Nanobody design against a Terriglobia Xre/MbcA/ParS-like antitoxin domain

Target sequence: MATTPSNREFETIPPGRFITLSVRAGEVFANHQKALGWLQTPNPSLSGRTPLEATATEEGFQEADEVLTRIEFGVLG

Starting nanobody sequence: QVQLQESGGGLVQAGGSLRLSCAASGSITSLDVLGWYRQAPGKQRELVAHSFIYGITNYADSVKGRFTISRDNAKNTVYLQMNSLKPEDTAVYYCNAQKYTSPYNETQYWGQGTQVTVSS

Predicted starting complex, target first:
Amino acid sequence: MATTPSNREFETIPPGRFITLSVRAGEVFANHQKALGWLQTPNPSLSGRTPLEATATEEGFQEADEVLTRIEFGVLG
Amino acid sequence: QVQLQESGGGLVQAGGSLRLSCAASGSITSLDVLGWYRQAPGKQRELVAHSFIYGITNYADSVKGRFTISRDNAKNTVYLQMNSLKPEDTAVYYCNAQKYTSPYNETQYWGQGTQVTVSS
């Protein structure tokens, strides 16, 4: 824990967005190995970041989540 | 409510190995992040290892290749296998678990810690 101030800054990607995206990827790909592969692969739609790296910001998380939606829609459509 | 209890700490010579265990009072499959942290006297608590879903793990650079985090869901236990121990690894080791209800809300659980002392 940091001393003062007590908020977490500059340290790590907050796990909440990271976990949320990861669970969604598992649902979309219906295959844990494929989901893991996607999560760790640099993606042009994310300016070359991996989906996991994108979760460092709210905007990046939303962009990555939208990529999953497009993949899901393509499978359905 | 999850309670975490570490065990397996002790005194070990440099180059040796030790396995820490963290027993959970509830199912660890309901937890999103399991991890180990450590704190040496007078220093900040630092991440040692995280275990996430799908086998995703993350390690501090200082322990990569030497330490391995793992889980046994049937025993509700998380482990830290520590090999090639160095005096610099001397610290109190804390088990940590996190549960997320949204990307922005979490509950964290901490154990009371177990001492690891590595002698030269």

The target is an antitoxin Xre/MbcA/ParS-like toxin-binding domain-containing protein from Terriglobia, and the binder is a 120-residue nanobody (VHH). The site is mostly helical. It covers the target's stretch from Pro15 to Glu27, the loop just before it, and further helical residues including His32, Leu36, Leu39, Glu58 and Phe61. Numbering is sequential along each chain and follows no antibody scheme.

All structures here are computer models, and every effect on binding is predicted from them, not measured. Each round makes one mutation in the nanobody and compares the result with the parent sequence, meaning the best design up to that point.

Round 1 mutates Tyr100 to Trp in CDR3, where the tyrosine rests against the target's Pro15 and Gly16. The change is predicted to stabilize the complex, and it enters the parent sequence. Tryptophan touches the same residues. Its broader ring probably covers more of the flat surface offered by a proline next to a glycine.

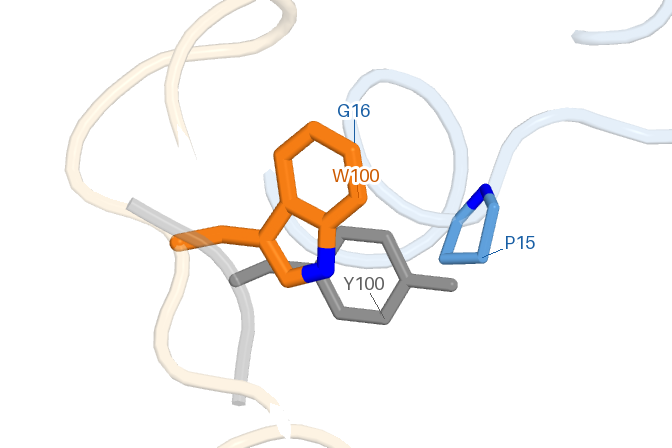
Tyr100 to Trp beside target Pro15 and Gly16, with the old side chain in gray, the new one in orange and target residues in blue. Throughout, dashed lines are the polar contacts of just the one model drawn; some don't hold up in repeat predictions, and the text doesn't count them.

Round 2 changes Pro103 to Tyr. This CDR3 proline sits against Arg17, Thr20 and Phe61 of the target. Predicted binding is reduced, so proline stays. Tyrosine keeps those contacts, reaches target Gly16 and hydrogen bonds to target Glu58. However, the binder's Tyr104 loses its hold on Glu58, and its Phe52 leaves target Ile19. The large ring seems to gain contacts at the expense of existing ones.

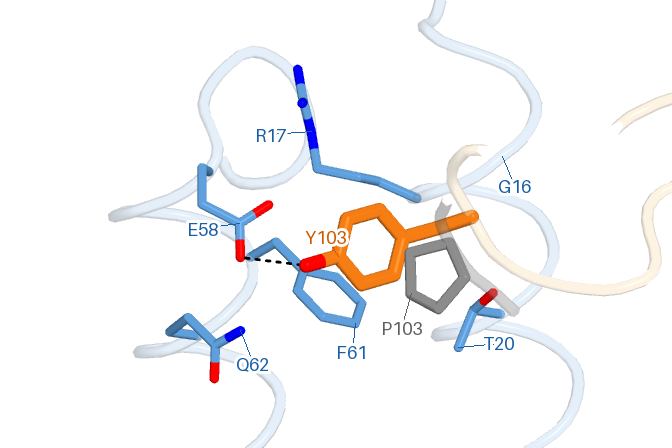
Pro103 to Tyr, with target Gly16, Arg17, Thr20, Glu58 and Phe61.

Round 3 takes Tyr59 to Gly, at the end of CDR2, where the tyrosine only grazes target Glu11. Predicted binding is essentially unchanged, and the parent sequence is kept. Glycine has no lasting contact with the target, which suggests that the ring contributes little.

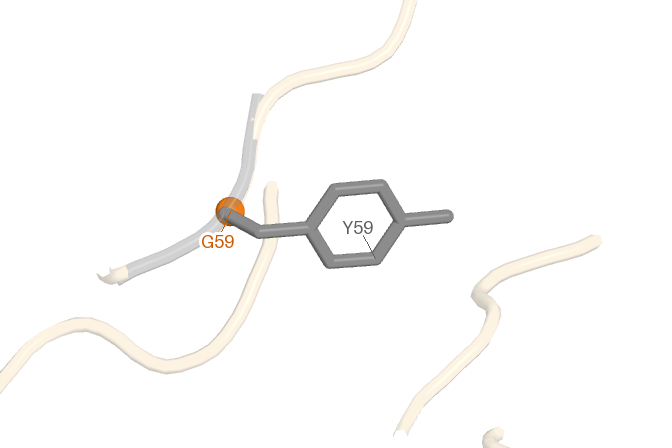
Tyr59 to Gly, with no target residue near enough to draw.

In round 4 the mutation is Tyr54 to Leu. This CDR2 tyrosine lies against the target's Ser22, His32, Ala35, Leu36 and Leu39 and hydrogen bonds to the backbone of Ser22 and Gly26. Leucine is predicted to destabilize the complex and is dropped. It touches only His32, although the binder's Trp100 gains target Ile19. Being shorter and without a hydroxyl, leucine probably can neither fill the pocket nor satisfy its polar edge.

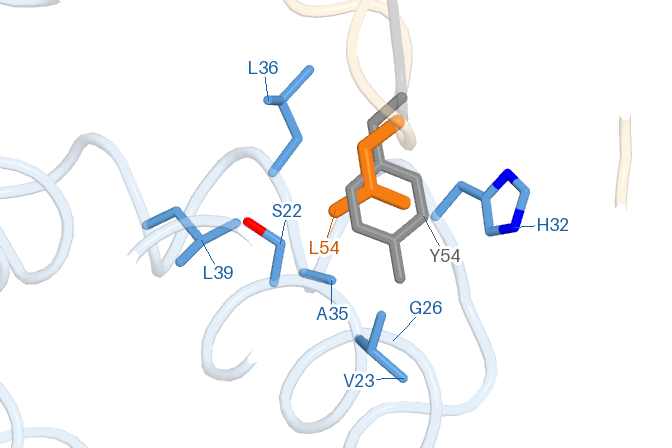
Tyr54 to Leu, with target Ser22, Gly26, His32, Ala35, Leu36 and Leu39.

Round 5 tests Ser102 to Asn, at a CDR3 position that brushes the target's Gly16 and Thr20. There is no appreciable change in predicted binding, and serine is retained. Asparagine makes the same faint contacts, so another small polar residue appears to fit without adding anything.

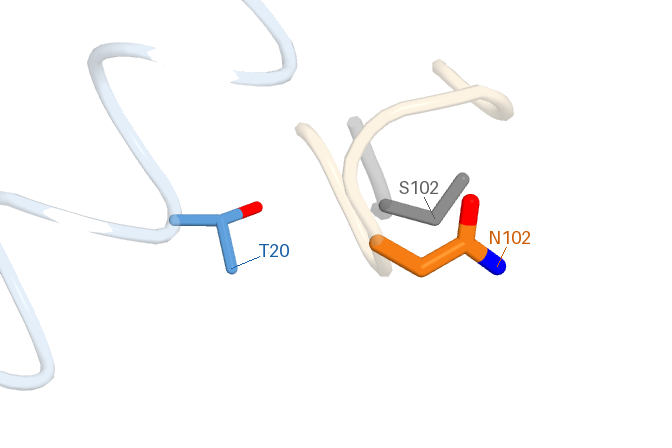
Ser102 to Asn, next to target Thr20.

Round 6 mutates Tyr54 to Arg, replacing the ring that sits between the target's Ser22 and its Leu36 and Leu39. Predicted binding is greatly reduced, and the mutation is discarded. The variant has no reliable modelled pose, so its contacts cannot be read. A flexible, charged side chain is plausibly a poor match for this largely nonpolar pocket.

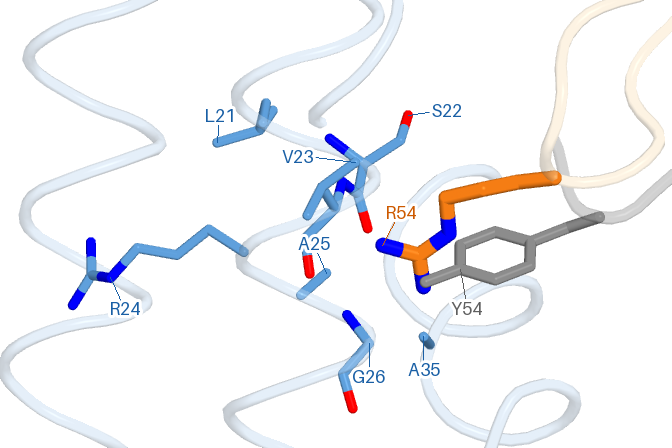
Tyr54 to Arg, overlaid near target Leu21 to Gly26 and Ala35.

Round 7 changes Trp100 to Thr, at the position covering target Pro15 and Gly16. This is predicted to destabilize the complex severely, so tryptophan remains. No dependable pose emerges. Taken with round 1, the result suggests that this patch needs a broad aromatic face, which threonine cannot supply.

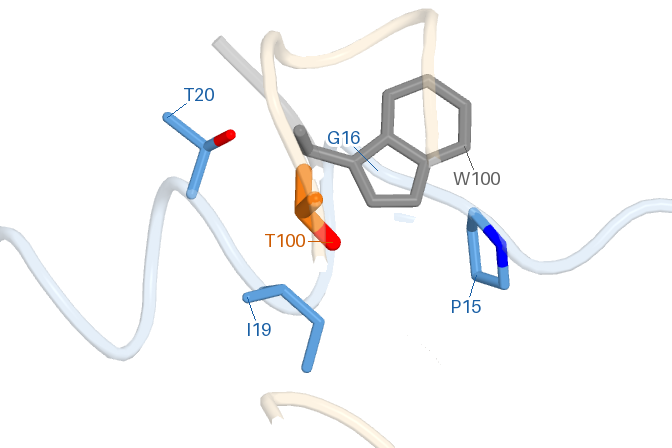
Trp100 to Thr, with target Pro15, Gly16, Ile19 and Thr20.

Round 8 tries Ser102 to Pro, where the serine lightly touches target Gly16 and Thr20. Predicted binding is reduced, and the parent sequence stands. Proline just grazes Thr20, the binder shifts, and its neighboring Pro103 comes away from the target's Arg17, Thr20 and Phe61. A second proline in a row may force the loop into a less suitable shape.

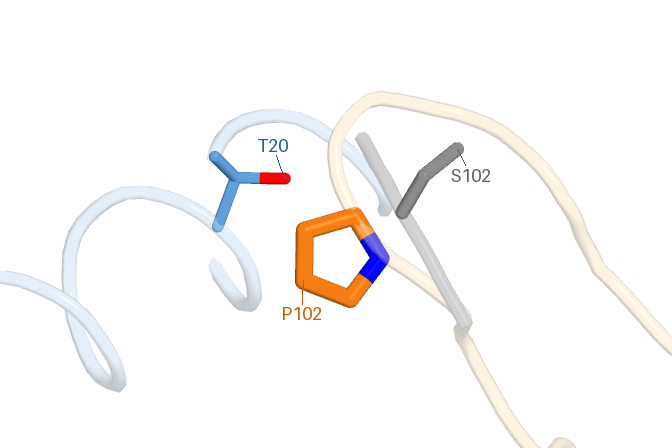
Ser102 to Pro, beside target Thr20.

Round 9 mutates Tyr59 to His, replacing the ring that skims target Glu11. Predicted binding stays about level, and the mutation is not taken up. Histidine forms no persistent contact. As with glycine, the likely explanation is that this position lies outside the working interface.

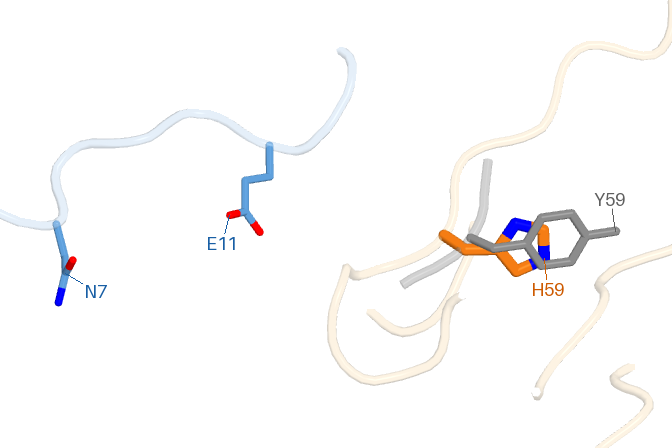
Tyr59 to His, with target Asn7 and Glu11.

Round 10 changes Leu31 to Arg in CDR1, where the leucine has no regular contact with the target. Predicted binding is improved, and Arg31 joins Trp100 in the parent sequence. Arginine lies against target Val23 and forms a salt bridge with target Glu27. Elsewhere, the binder's Ile53 and Trp100 gain contact with target Ile19 while its Asp32 loses it, and its Ile56 reaches target Leu52. Arginine probably suits the spot because its long stem can cover the valine while its charged tip meets the acid.

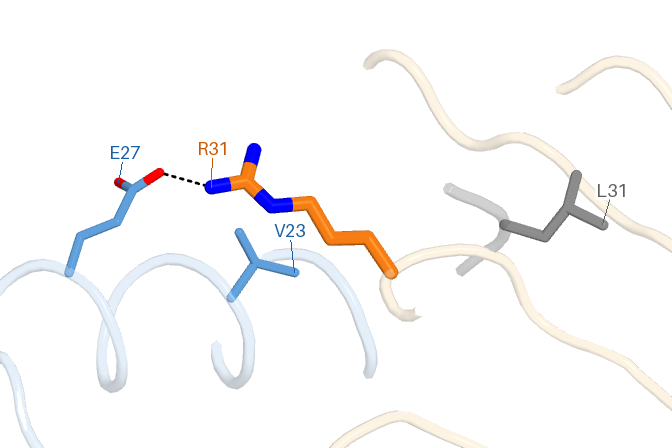
Leu31 to Arg, with target Val23 and Glu27.

Round 11 makes the CDR2 mutation Phe52 to Ile. The phenylalanine contacts the target's Pro15 and Phe18. The swap is predicted to destabilize the complex and is left behind. Isoleucine keeps Phe18 and trades Pro15 for target Ile13 and Ile19. The binder's Ile53 gains Phe18, and its Asn58 meets target Thr12 and hydrogen bonds to the Ile13 backbone. Against this, binder Val33 leaves Ile19, and binder Tyr54 loses its hydrogen bond to target Ser22. The smaller, branched residue may reseat CDR2 in a way that costs more than it gains.

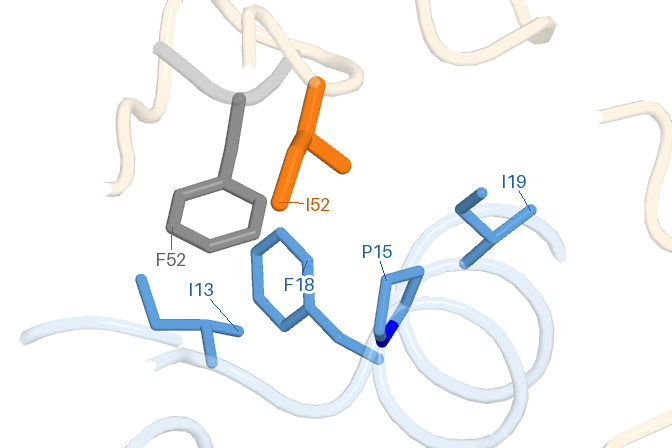
Phe52 to Ile, with target Ile13, Pro15, Phe18 and Ile19.

Round 12 tests Ser102 to Leu, again at the edge of target Gly16 and Thr20. Predicted binding is sharply reduced, so serine stays. The complex cannot be modelled with confidence. Since asparagine is similar in size and is tolerated, the trouble may lie in leucine's nonpolar character or shape more than in its bulk.

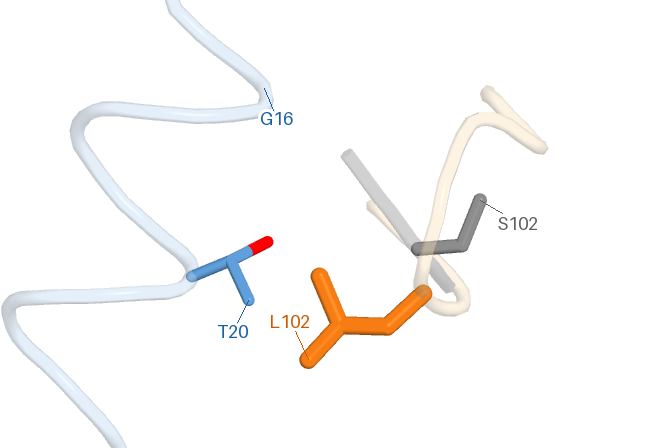
Ser102 to Leu, overlaid near target Gly16 and Thr20.

In round 13 the change is Pro103 to Ser, replacing the ring nestled against target Arg17, Thr20 and Phe61. It is predicted to destabilize the complex and is not kept. Serine still touches Arg17, and its backbone hydrogen bonds to Thr20, but Phe61 is lost. The binder's Ile53 and Trp100 also leave target Ile19, and its Ile56 leaves target Leu52. Proline probably provides both a compact nonpolar surface and a stiff loop.

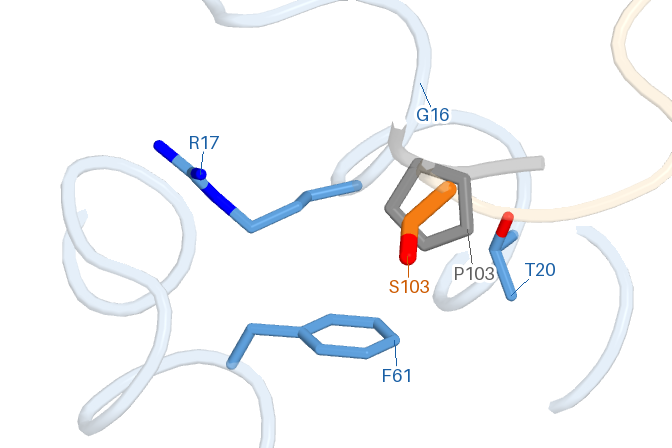
Pro103 to Ser, with target Gly16, Arg17, Thr20 and Phe61.

Round 14 mutates Ile53 to Ser in CDR2, where the isoleucine leans on target Ile19. Predicted binding is reduced, and isoleucine is retained. Serine makes only glancing contact with the target's Ile19 and Ser22, and binder Ile56 loses target Leu52. A small polar group probably leaves the hydrophobic Ile19 poorly covered.

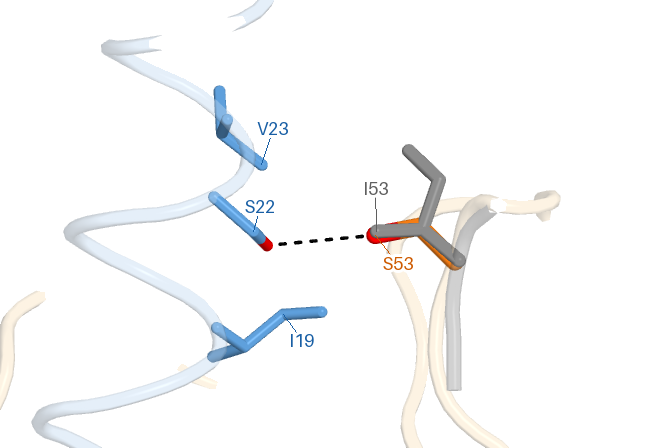
Ile53 to Ser, with target Ile19, Ser22 and Val23.

Round 15 changes Arg31 to Val, at the position that touches target Val23 and pairs with target Glu27. Valine is predicted to destabilize the complex, so arginine remains. Like the original leucine, valine has no stable contact, and the binder's Asp32 returns to target Ile19 in place of Ile53. This supports the idea that arginine's reach and charge are what matter here.

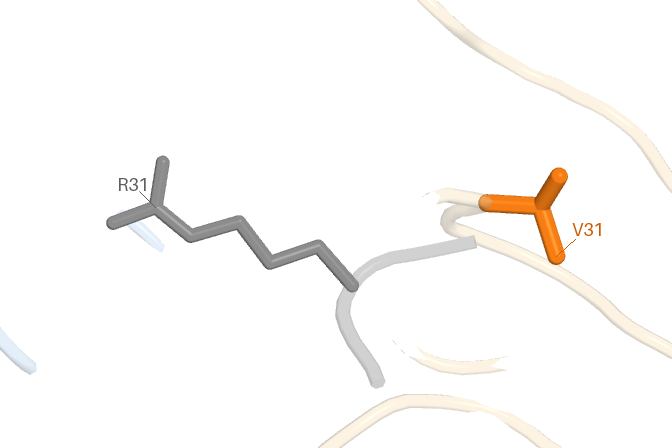
Arg31 to Val, with no target residue near enough to draw.

Round 16 takes Tyr104 to Leu in CDR3. The tyrosine lies against target Glu58 and hydrogen bonds to it. Predicted binding is reduced by a wide margin, and the mutation is dropped. Leucine holds no consistent contact with the target. It has nothing to offer a carboxylate, so this end of the interface probably loses its anchor.

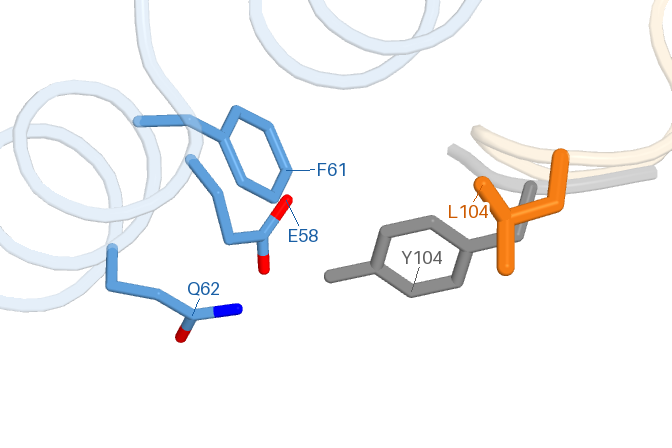
Tyr104 to Leu, with target Glu58, Phe61 and Gln62.

Round 17 mutates Ile56 to Val in CDR2, where the isoleucine touches the target's Phe18, Leu36 and Leu52. The mutation is predicted to stabilize the complex and becomes part of the parent sequence. Valine keeps only Phe18, so the contacts do not explain the gain. Removing a carbon may relieve crowding, but that is a guess.

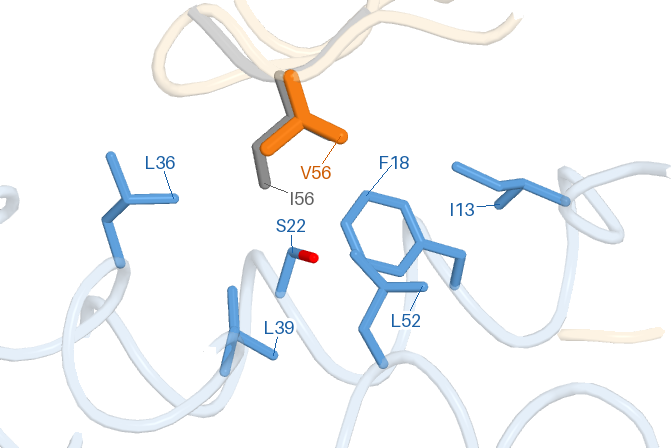
Ile56 to Val, with target Phe18, Leu36, Leu39 and Leu52.

Round 18 tries Pro103 to Phe, in the space bounded by target Arg17, Thr20 and Phe61. Predicted binding is much reduced, and proline is kept. No trustworthy pose is obtained. As with tyrosine, the ring is probably too large, and phenylalanine also lacks the hydroxyl that may have let tyrosine partly compensate at target Glu58.

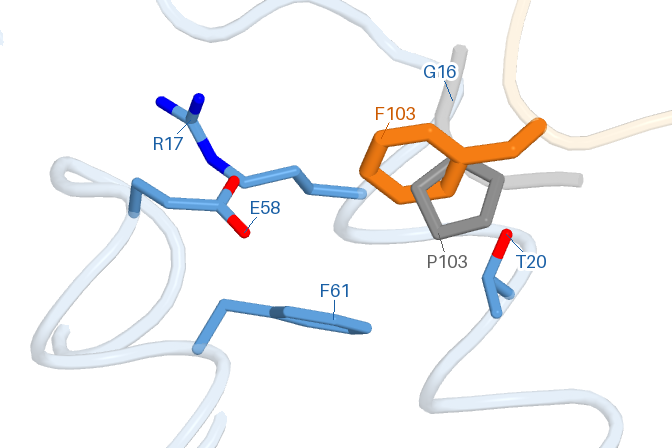
Pro103 to Phe, with target Gly16, Arg17, Thr20, Glu58 and Phe61.

Round 19 changes Tyr54 to Met. The tyrosine hydrogen bonds to the backbone of target Ser22 and fills the pocket lined by that residue, His32, Ala35, Leu36 and Leu39. Methionine is predicted to destabilize the complex strongly and is discarded. It reaches His32, Ala35 and Leu36 but loses Leu39 and all contact with Ser22. Together with leucine and arginine, this suggests that the pocket needs a rigid ring with a polar tip.

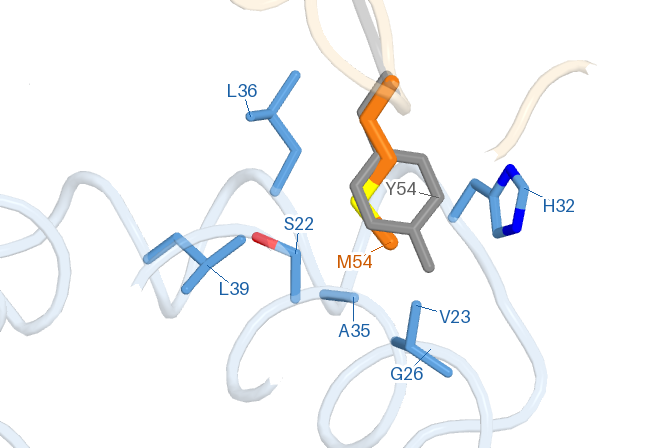
Tyr54 to Met, with target Ser22, His32, Ala35, Leu36 and Leu39.

The best design overall is the one from round 17, carrying Leu31 to Arg, Ile56 to Val and Tyr100 to Trp. Its predicted binding is greatly improved over the starting nanobody, and its interface is modelled with confidence.

Final nanobody sequence: QVQLQESGGGLVQAGGSLRLSCAASGSITSRDVLGWYRQAPGKQRELVAHSFIYGVTNYADSVKGRFTISRDNAKNTVYLQMNSLKPEDTAVYYCNAQKWTSPYNETQYWGQGTQVTVSS

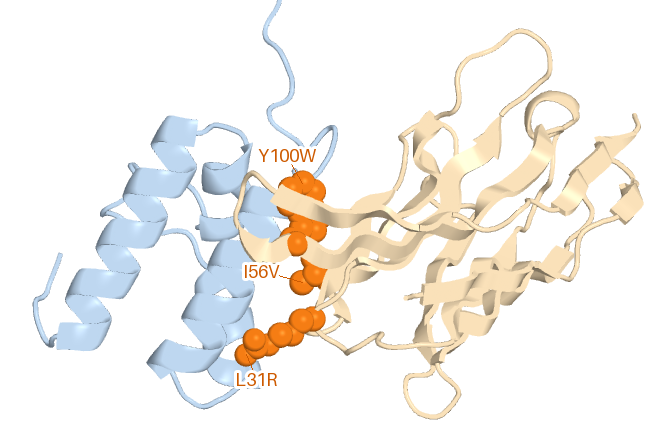
The whole final complex, with the target in pale blue, the binder in pale orange and side chains that differ from the start as orange spheres.

The predictions favor a binder that covers the target's hydrophobic Pro15, Phe18 and Ile19 with aromatic and aliphatic side chains. That means tryptophan at binder position 100, phenylalanine at 52 and isoleucine at 53, with valine preferred to isoleucine at 56. They also favor well-matched polar partners around this core: Tyr54 in the pocket beside target Ser22, Tyr104 on target Glu58, and Arg31 reaching across target Val23 to Glu27. In CDR3, proline suits position 103 and a small polar residue suits 102, while position 59 appears to matter little.

The changes that the predictions disfavor are removing the rings at binder positions 52, 54, 100 or 104, shrinking 53 to serine, and putting a short nonpolar residue at 31. Aromatic residues or serine at 103, and proline or leucine at 102, are also best avoided. Added contacts alone are a poor guide, since they can displace the ones that appear to carry the interface.